# Mutating a minibinder against Lacticaseibacillus acetyl-CoA carboxylase

The target was acetyl-CoA carboxylase from Lacticaseibacillus, in a sequence that may represent a single domain. Its modelled binding site spanned several strands, with neighboring helices and loops, including the C-terminal tail.

Target sequence: MNKDAKIICDRIDQHFHPRRNHQYHIDVVNVSFLGKFNFFYKDMSKTERQRSIPLHSVESQDIEYLQQILRGISEHTNLSFEFHGFINGERWASNDRIIERQPSEMELSDGNPF

Starting sequence of the 94-residue binder: MEEVIKKPLKNPSDYEVEIIPLKKGAVPKSAKNFSFGDKYDIYLAYLKPKGAPKGDIVLVVQTEDGEAFAYPLLRDLTNEEARRELRFLEREAQ

In silico complex, binder last:
């Protein structure tokens, strides 16, 4: 498993205590200005303020490397990803699809976002 | 055609930086439902490469181990715009 993916997965496991009426996903934030990808564990509830837990910061701008990390996480958990801070029109290296940066665009995607 | 991606921040001395520490667990109301609890140090930061006309306001979350996470809040601000927005965001975090 990729080193960064393992760190993220281990930290997900430390925080993952699923509750009824809570939904969870991982925020993947491209902080291009700083050359980093930041990962947050997001806990959403209808009755409580949403919670973001910092998981890991990866010093990279390489989309192929990001995809390796995301595949490692996907093999470990069924949590979905949300993508923030990516440039409009950016594409995945593996399938040349546009990186979908909003839930409605992700809902229209027919396949694996990777 | 896309612009060449600017170099990442590897050396803070290459940037104009303004940082406002917030009370632990405090986040501006407009910061999209973020809640980190009272465990993390939280900062508002304006980061602009020296010589560039514009920079970004980010929310910085720092862990006990010193690892810093940035989340972009506002992009492409001049110094004057950033100064105004930092004051507003700081007040929202009270």
């Amino acid at each position: 498993m990729n080193k960064d993916a393992k760190i993220i997965c281990d930290r997900i496991d430390q925080h993952f205590h699923p509750r009824r009426n809570h939904q969870y996903h991982i925020d993947v934030v491209n902080v291009s200005f700083l050359g980093k990808f930041n990962f947050f564990y997001k806990d959403m509830s209808k009755t409580e303020r949403q919670r973001s837990i910092p998981l890991h910061s990866v010093e990279s701008q390489d989309i192929e490397y990001l995809q390796q990390i995301l595949r490692g996480i996907s093999e470990h958990t069924n949590l979905s990803f949300e993508f923030h801070g990516f440039i409009n029109g950016e594409r995945w290296a593996s399938n040349d699809r546009i990186i979908e940066r909003q839930p409605s665009e992700m809902e229209l995607s027919d396949g694996n976002p990777f | 055609m896309e612009e060449v991606i600017k170099k990442p921040l590897k050396n803070p001395s290459d940037y104009e930086v303004e940082i406002i520490p917030l009370k632990k667990g405090a986040v501006p109301k407009s910061a999209k439902n973020f809640s980190f609890g009272d465990k993390y140090d939280i900062y508002l930061a304006y980061l602009k490469p020296k010589g560039a006309p514009k920079g970004d306001i980010v929310l910085v979350v720092q862990t006990e181990d010193g690892e810093a996470f940035a989340y972009p809040l506002l992009r492409d601000l001049t110094n004057e715009e950033a100064r105004r927005e930092l004051r507003f965001l700081e007040r929202e975090a009270q």

All structures and changes in binding were computed, and none was measured. Each round compared a variant with the parent sequence, meaning the best design up to that point. Mutations always refer to the binder.

## Round 1: K10Q and R75E

With K10Q and R75E, binding to the target was predicted to be poorer. The mutations removed a positive charge from a loop and reversed one on strand 4. Neither design could be placed reliably on the target, so contacts could not explain the result. The starting sequence remained the parent.

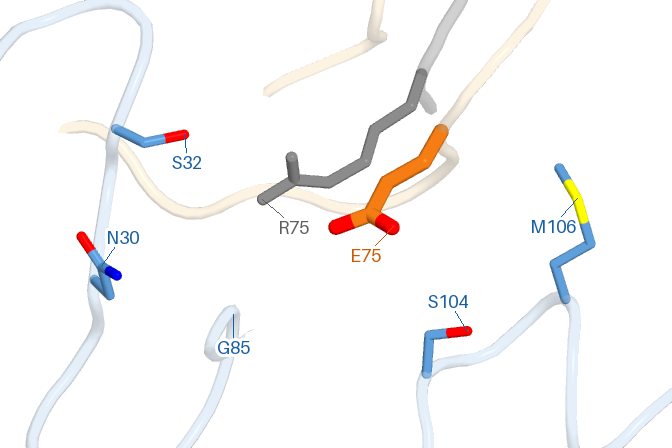
R75E with target Asn30, Ser32, Gly85, Ser104 and Met106, showing the old side chain in gray, the new in orange and the target's residues in blue. Each close-up shows one of several predicted models, with close polar atoms joined by dashes; only those that persist from model to model count as bonds in the text.

## Round 2: N33Y

N33Y appeared detrimental to predicted binding. A small amide in a binder loop became a large aromatic side chain, but the complex was uncertain before and after, leaving no structural explanation. The mutation was not kept.

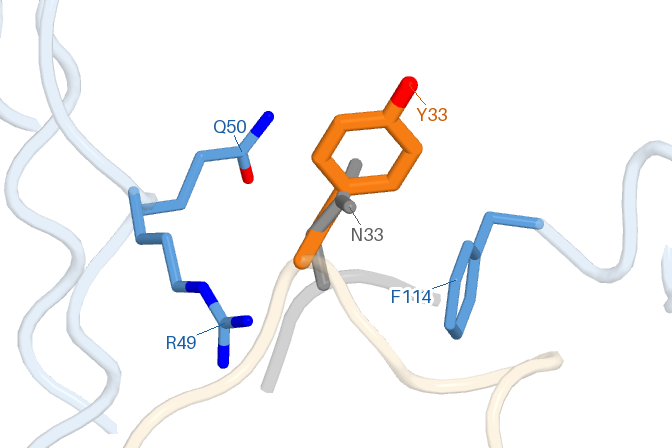
N33Y with target Arg49, Gln50 and Phe114.

## Round 3: G37D

G37D favored binding in the model. The binder could now be placed with confidence, although its new Asp37 made no consistent contact with the target. Aspartate allows fewer backbone conformations than glycine, so it may have steadied the loop, and its charge may also have helped. This variant became the parent sequence.

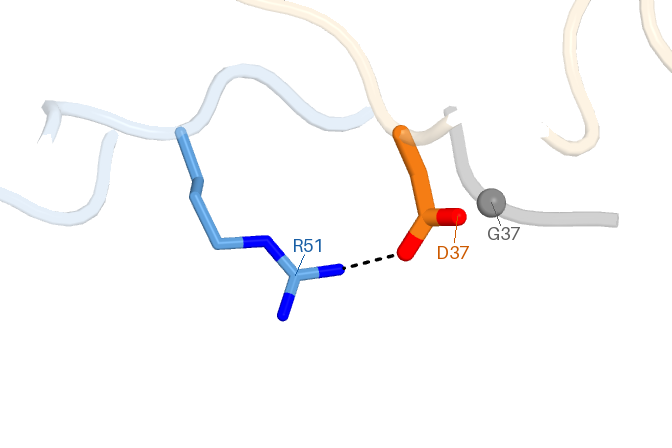
G37D with target Arg51.

## Round 4: F88R

With F88R, binding was expected to be poorer. Phe88, in the binder's first helix, had no lasting target contact, yet arginine there left the binding mode uncertain. The ring may have supported the binder's own fold, a job that a charged side chain does badly. Phenylalanine was retained.

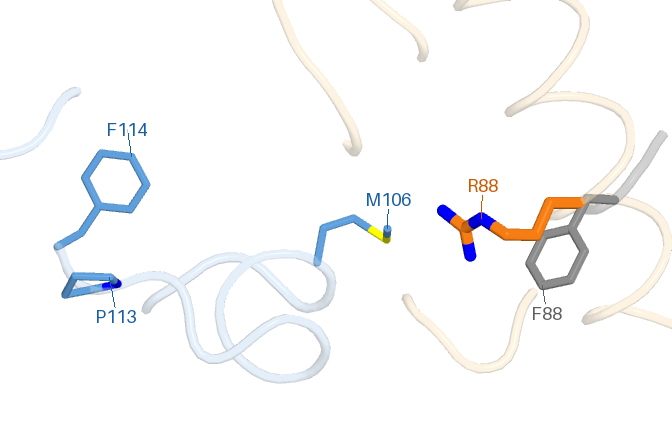
F88R with target Met106, Pro113 and Phe114.

## Round 5: F69R

F69R appeared highly detrimental to predicted binding. From strand 4, binder Phe69 had nestled against target Asn38, Phe40, Pro54, Leu55, His56 and Ser57. With arginine, no reliable complex emerged. A surface lined by rings and backbone plausibly suited a flat, nonpolar side chain, whereas burying arginine would strip water from a charge. The parent sequence stood.

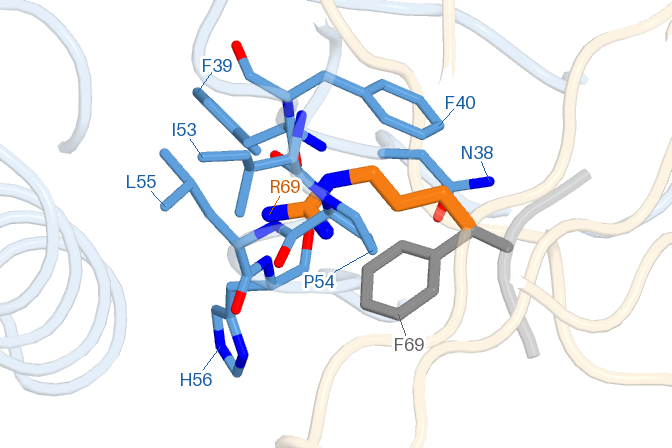
F69R laid onto the parent's pose, with target Asn38, Phe40, Pro54, Leu55 and His56.

## Round 6: L9K

L9K had a neutral influence on modelled binding. Leu9, in a binder loop, had only grazed target Phe33, and lysine made no persistent contact. So marginal a contact was probably worth little. The mutation was not carried forward.

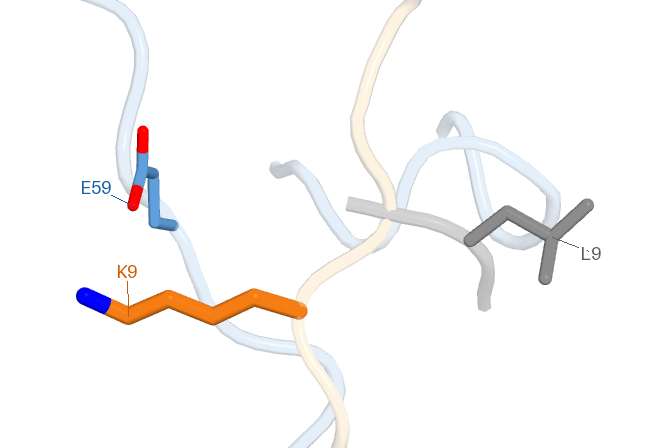
L9K with target Glu59, the parent laid onto the variant's pose.

## Round 7: K32H and L47K

With K32H and L47K, binding was predicted to be poorer. Binder Lys32 had just brushed target Glu105, while binder Leu47, on strand 2, had rested against target Phe33 and Leu34. The variant had no dependable placement. Putting a charge against that hydrophobic patch was a plausible cause, but neither mutation was tested alone. Both were dropped.

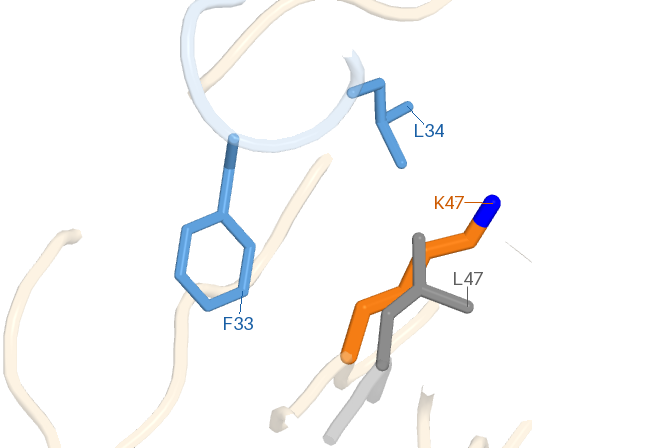
L47K with target Phe33 and Leu34.

## Round 8: Y71I

Y71I appeared highly beneficial to predicted binding. Binder Tyr71, on strand 4, had lain against target Val29 and His84, whereas isoleucine met target Phe40. Meanwhile, binder Phe34 gained contacts with target Asp27, Val29 and His84.

The smaller side chain seemed to have made room for the loop's aromatic ring while finding a hydrophobic partner of its own. Part of a mutation's value can thus lie in what it lets another residue do. Y71I joined G37D in the parent sequence.

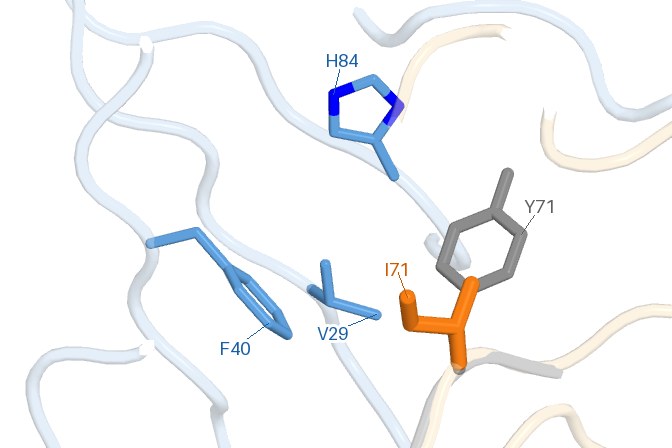
Y71I with target Val29, Phe40 and His84.

## Round 9: M1L and L9A

M1L and L9A together had a neutral influence on computed binding. Binder position 1 had no regular target partner with either side chain. In this parent, binder Leu9 had formed a backbone hydrogen bond with target Phe33, which disappeared with alanine at no evident net cost. Neither mutation was kept.

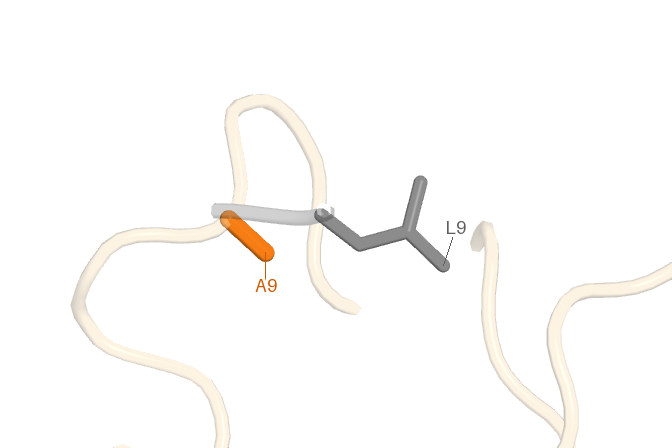
L9A, the parent laid onto the variant's pose, with no target residue near enough to draw.

## Round 10: D38E and F69M

With D38E and F69M, binding was expected to be poorer. Neither acid at binder position 38 engaged the target consistently. Binder Met69 still reached target Asn38, Phe40, Pro54 and His56, but lost Leu55 and Ser57. Elsewhere, binder Phe36 gained contact with target Pro54, and binder Glu67 hydrogen-bonded to the backbone of target Ser57.

A flexible methionine probably covered this surface less well than a ring, although a cost from D38E could not be excluded. The pair was set aside.

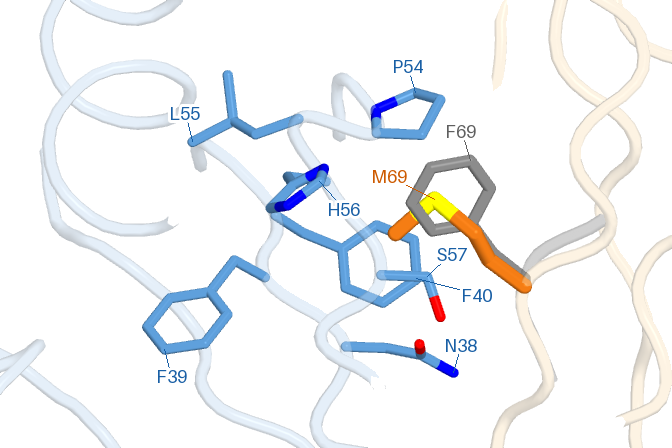
F69M with target Asn38, Phe40 and Pro54 through Ser57.

## Round 11: N33Y

On the current parent sequence, N33Y appeared inconsequential for predicted binding. Binder Tyr33 preserved the backbone hydrogen bond to target Lys42, added hydrogen bonds to target His25 and Asp27, and leaned against target Asp27 and His84. New hydrogen bonds replace those made with water, which may explain the lack of gain. The same mutation had been unfavorable in round 2, so its effect depended on the surrounding sequence. The parent was unchanged.

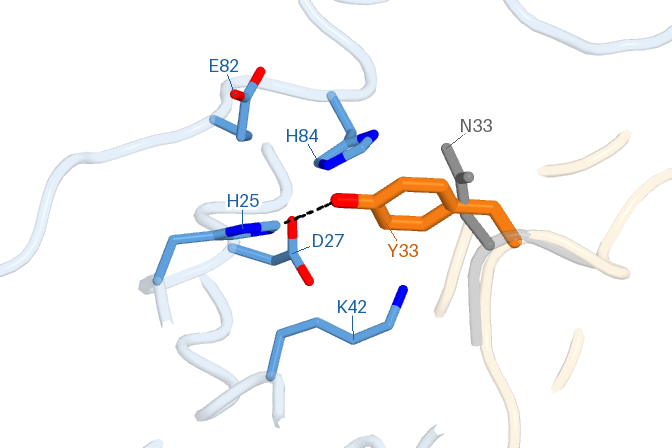
N33Y with target His25, Asp27, Lys42, Glu82 and His84.

## Round 12: F69T and R84M

F69T with R84M strongly disfavored binding in the model. Binder Arg84, in the first helix, had no stable target contact, while binder Phe69 had covered the broad patch around target Phe40 and Pro54. The variant could not be positioned reliably. Small, polar threonine was probably a poor substitute for the ring, though R84M may have contributed. Both were discarded.

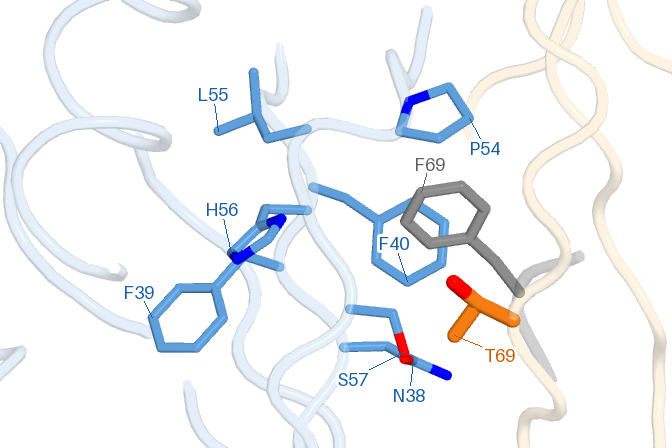
F69T laid onto the parent's pose, with target Asn38, Phe40 and Pro54 through Ser57.

## Round 13: K6H

With K6H, binding was predicted to be comparable. Neither lysine nor histidine at this binder loop position held a contact with the target, consistent with the lack of change. Lysine stayed in the parent sequence.

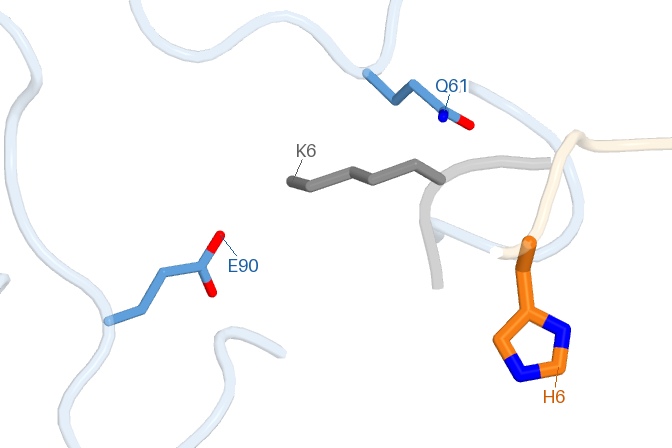
K6H with target Gln61 and Glu90.

## Round 14: F69V and E85I

F69V with E85I appeared detrimental to predicted binding. Binder Val69 retained target Asn38, Phe40 and Pro54 but fell short of Leu55, His56 and Ser57. Binder Ile85 reached target Phe114, where glutamate had made no regular contact.

The wider interface shifted too. Binder Phe36 and Val61 met target Pro54, and binder Asp65 formed a salt bridge with target Arg11. Binder Phe34, Ser35 and Ala70 lost their respective contacts with target His84, Arg49 and Val31. Valine's short reach was a plausible liability, although the pairing prevented a firm assignment. Neither mutation was retained.

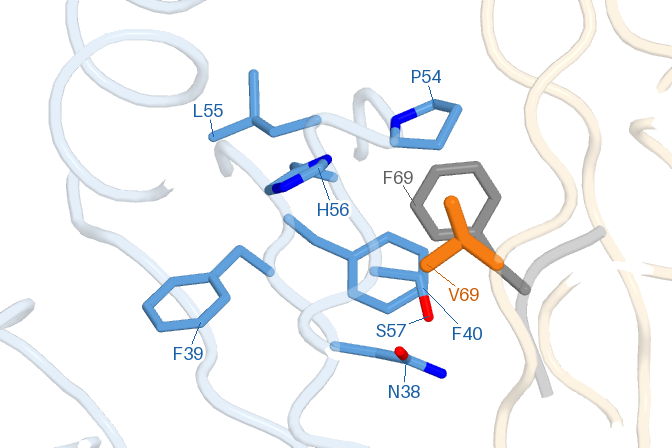
F69V with target Asn38, Phe40 and Pro54 through Ser57.

## Round 15: F36Q and E67L

F36Q and E67L, both within the binding region, strongly disfavored modelled binding. Binder Phe36 had pressed against target Phe40 and Ser52, with a backbone hydrogen bond to target Arg49. Binder Glu67 had formed a salt bridge with target Arg11. The variant yielded no trustworthy complex. Losing either the aromatic packing or the charge pair could have been responsible, and the parent sequence kept both.

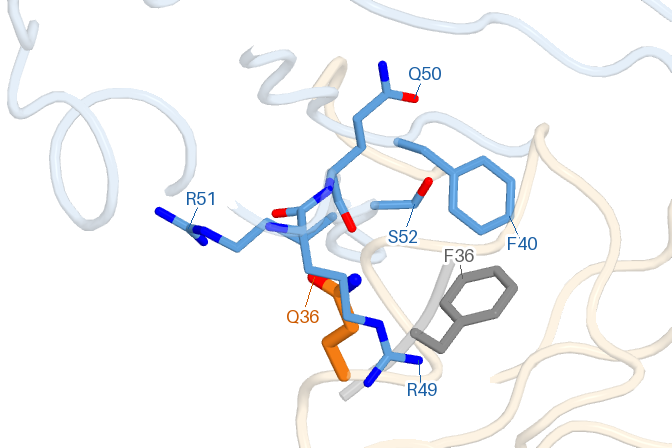
F36Q laid onto the parent's pose, with target Phe40 and Arg49 through Ser52.

## Round 16: N33Y and F34W

With N33Y and F34W, binding was predicted to be better. Binder Trp34 had the same target partners as phenylalanine: Asp27, Val29, Phe40 and His84. Binder Tyr33 repeated its round 11 contacts, and both it and binder Lys32 gained backbone hydrogen bonds to target Glu105. Binder Asp56 and Pro72 picked up target Phe114, while binder Ser35 lost a backbone hydrogen bond to target Ser52, and binder Ala70 parted from target Val31.

Because N33Y alone had been neutral on this parent, the gain pointed to F34W, either by itself or in concert with the tyrosine. The larger indole ring may have filled the same surface more completely. Both mutations entered the parent sequence.

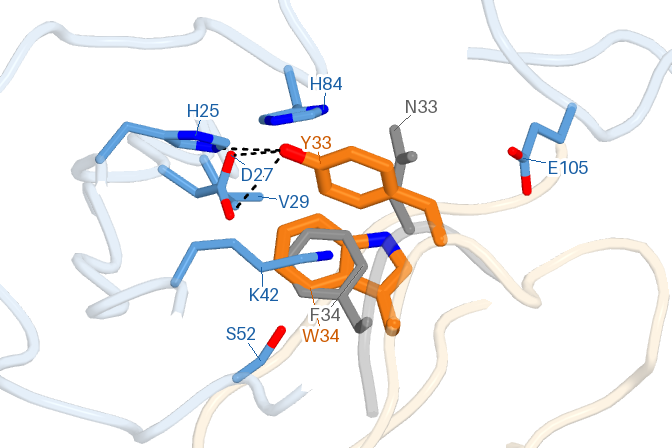
N33Y and F34W with target His25, Asp27, Val29, Lys42, Ser52, His84 and Glu105.

## Round 17: D37Y

D37Y appeared highly detrimental to computed binding. In this parent, binder Asp37 formed a salt bridge with target Arg51. Tyrosine removed the charge, added bulk and left the binding mode unresolved. Aspartate had now outranked both glycine and tyrosine, suggesting that a small acid suited this spot. Since the salt bridge had not been evident in round 3, loop shape may have mattered too. Aspartate was retained.

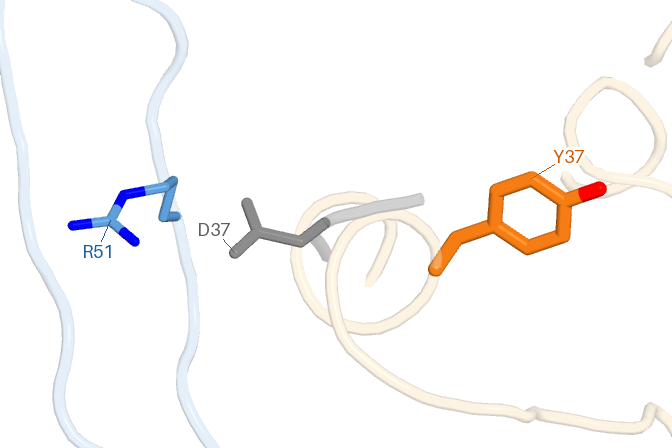
D37Y laid onto the parent's pose, with target Arg51.

## Round 18: Y33K and D56V

Y33K and D56V, within the binding region, had a neutral influence on predicted binding. Binder Lys33 gave up target His25, Asp27 and His84 but kept the backbone hydrogen bonds to target Lys42 and Glu105. It also lay along target Glu105 and hydrogen-bonded to the backbone of target Pro103. On strand 3, binder Val56 touched target Phe33 and Phe114, as aspartate had. Target Phe33 gained binder Pro72 as a partner and lost binder Leu47.

Both positions seemed tolerant, although opposing effects could have cancelled. The parent sequence was unchanged.

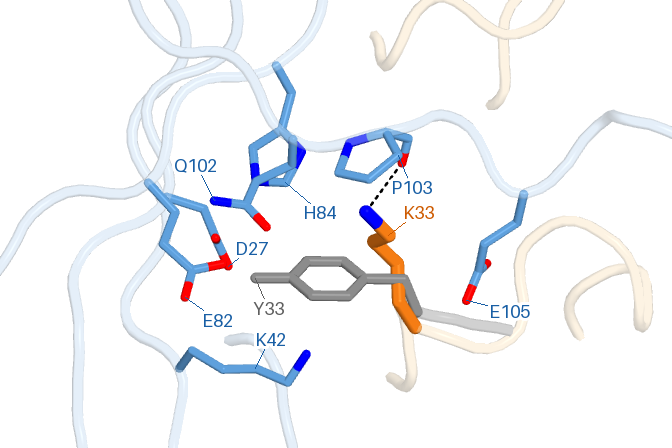
Y33K with target Asp27, Lys42, His84, Pro103 and Glu105.

## Round 19: K6I

With K6I, binding was expected to be poorer. Neither side chain contacted the target consistently, but the model changed elsewhere. Binder Tyr33 gained packing against target Lys42 and a hydrogen bond to target Glu82, and binder Arg75 bonded to the backbone of target Gly85. Binder Asp56, Pro72 and Leu73 all lost contacts with target Phe114. A looser hold on the target's tail may have been the cost, though the contacts did not show how K6I caused it. The mutation was dropped.

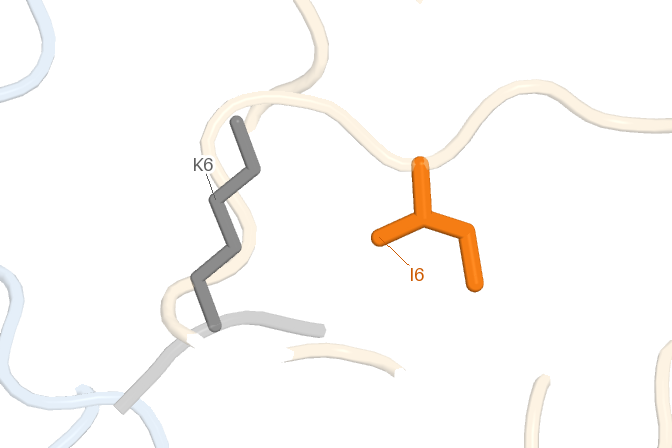
K6I, the parent laid onto the variant's pose, with no target residue near enough to draw.

## The resulting design

The best design was the round 16 variant, carrying N33Y, F34W, G37D and Y71I. It was predicted to bind far better than the start, with a confidently modelled interface.

Final sequence: MEEVIKKPLKNPSDYEVEIIPLKKGAVPKSAKYWSFDDKYDIYLAYLKPKGAPKGDIVLVVQTEDGEAFAIPLLRDLTNEEARRELRFLEREAQ

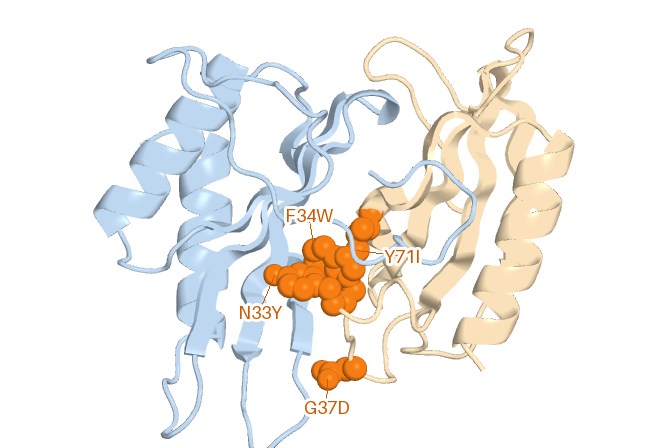
The whole final complex, with the target in pale blue, the binder in pale orange and the side chains that differ from the start as orange spheres.

## What the predictions favored for this target

The predictions favored hydrophobic side chains gathered around target Phe40, supplied by a binder loop and strand 4. On the strand, binder position 69 did best with phenylalanine, spread across target Asn38, Phe40 and Pro54 through Ser57. Variants carrying nonpolar methionine or valine fared worse, and those with threonine or arginine far worse, although only arginine was tested alone. Binder position 71 favored compact isoleucine over tyrosine, apparently leaving target Val29 and His84 free for a large aromatic at binder position 34, where tryptophan did best alongside Tyr33.

In the same loop, the models favored a small acid at binder position 37, facing target Arg51. They also supported keeping binder Phe36 against target Phe40, binder Glu67 near target Arg11 and binder Leu47 beside target Phe33, though that evidence came from paired mutations. In the final model, binder residues 72 to 75 held the target's tail through packing and backbone hydrogen bonds, an arrangement that seemed worth preserving. Binder positions 9, 33 and 56 appeared more forgiving once the complex was well defined.

The changes to avoid, by these predictions, were putting charged or polar groups on the hydrophobic patches, shrinking the ring at binder position 69 and replacing the acid at binder position 37 with a bulky neutral residue. Positions without target contacts also called for care, as F88R and K6I showed, and extra contacts alone did not guarantee better predicted binding.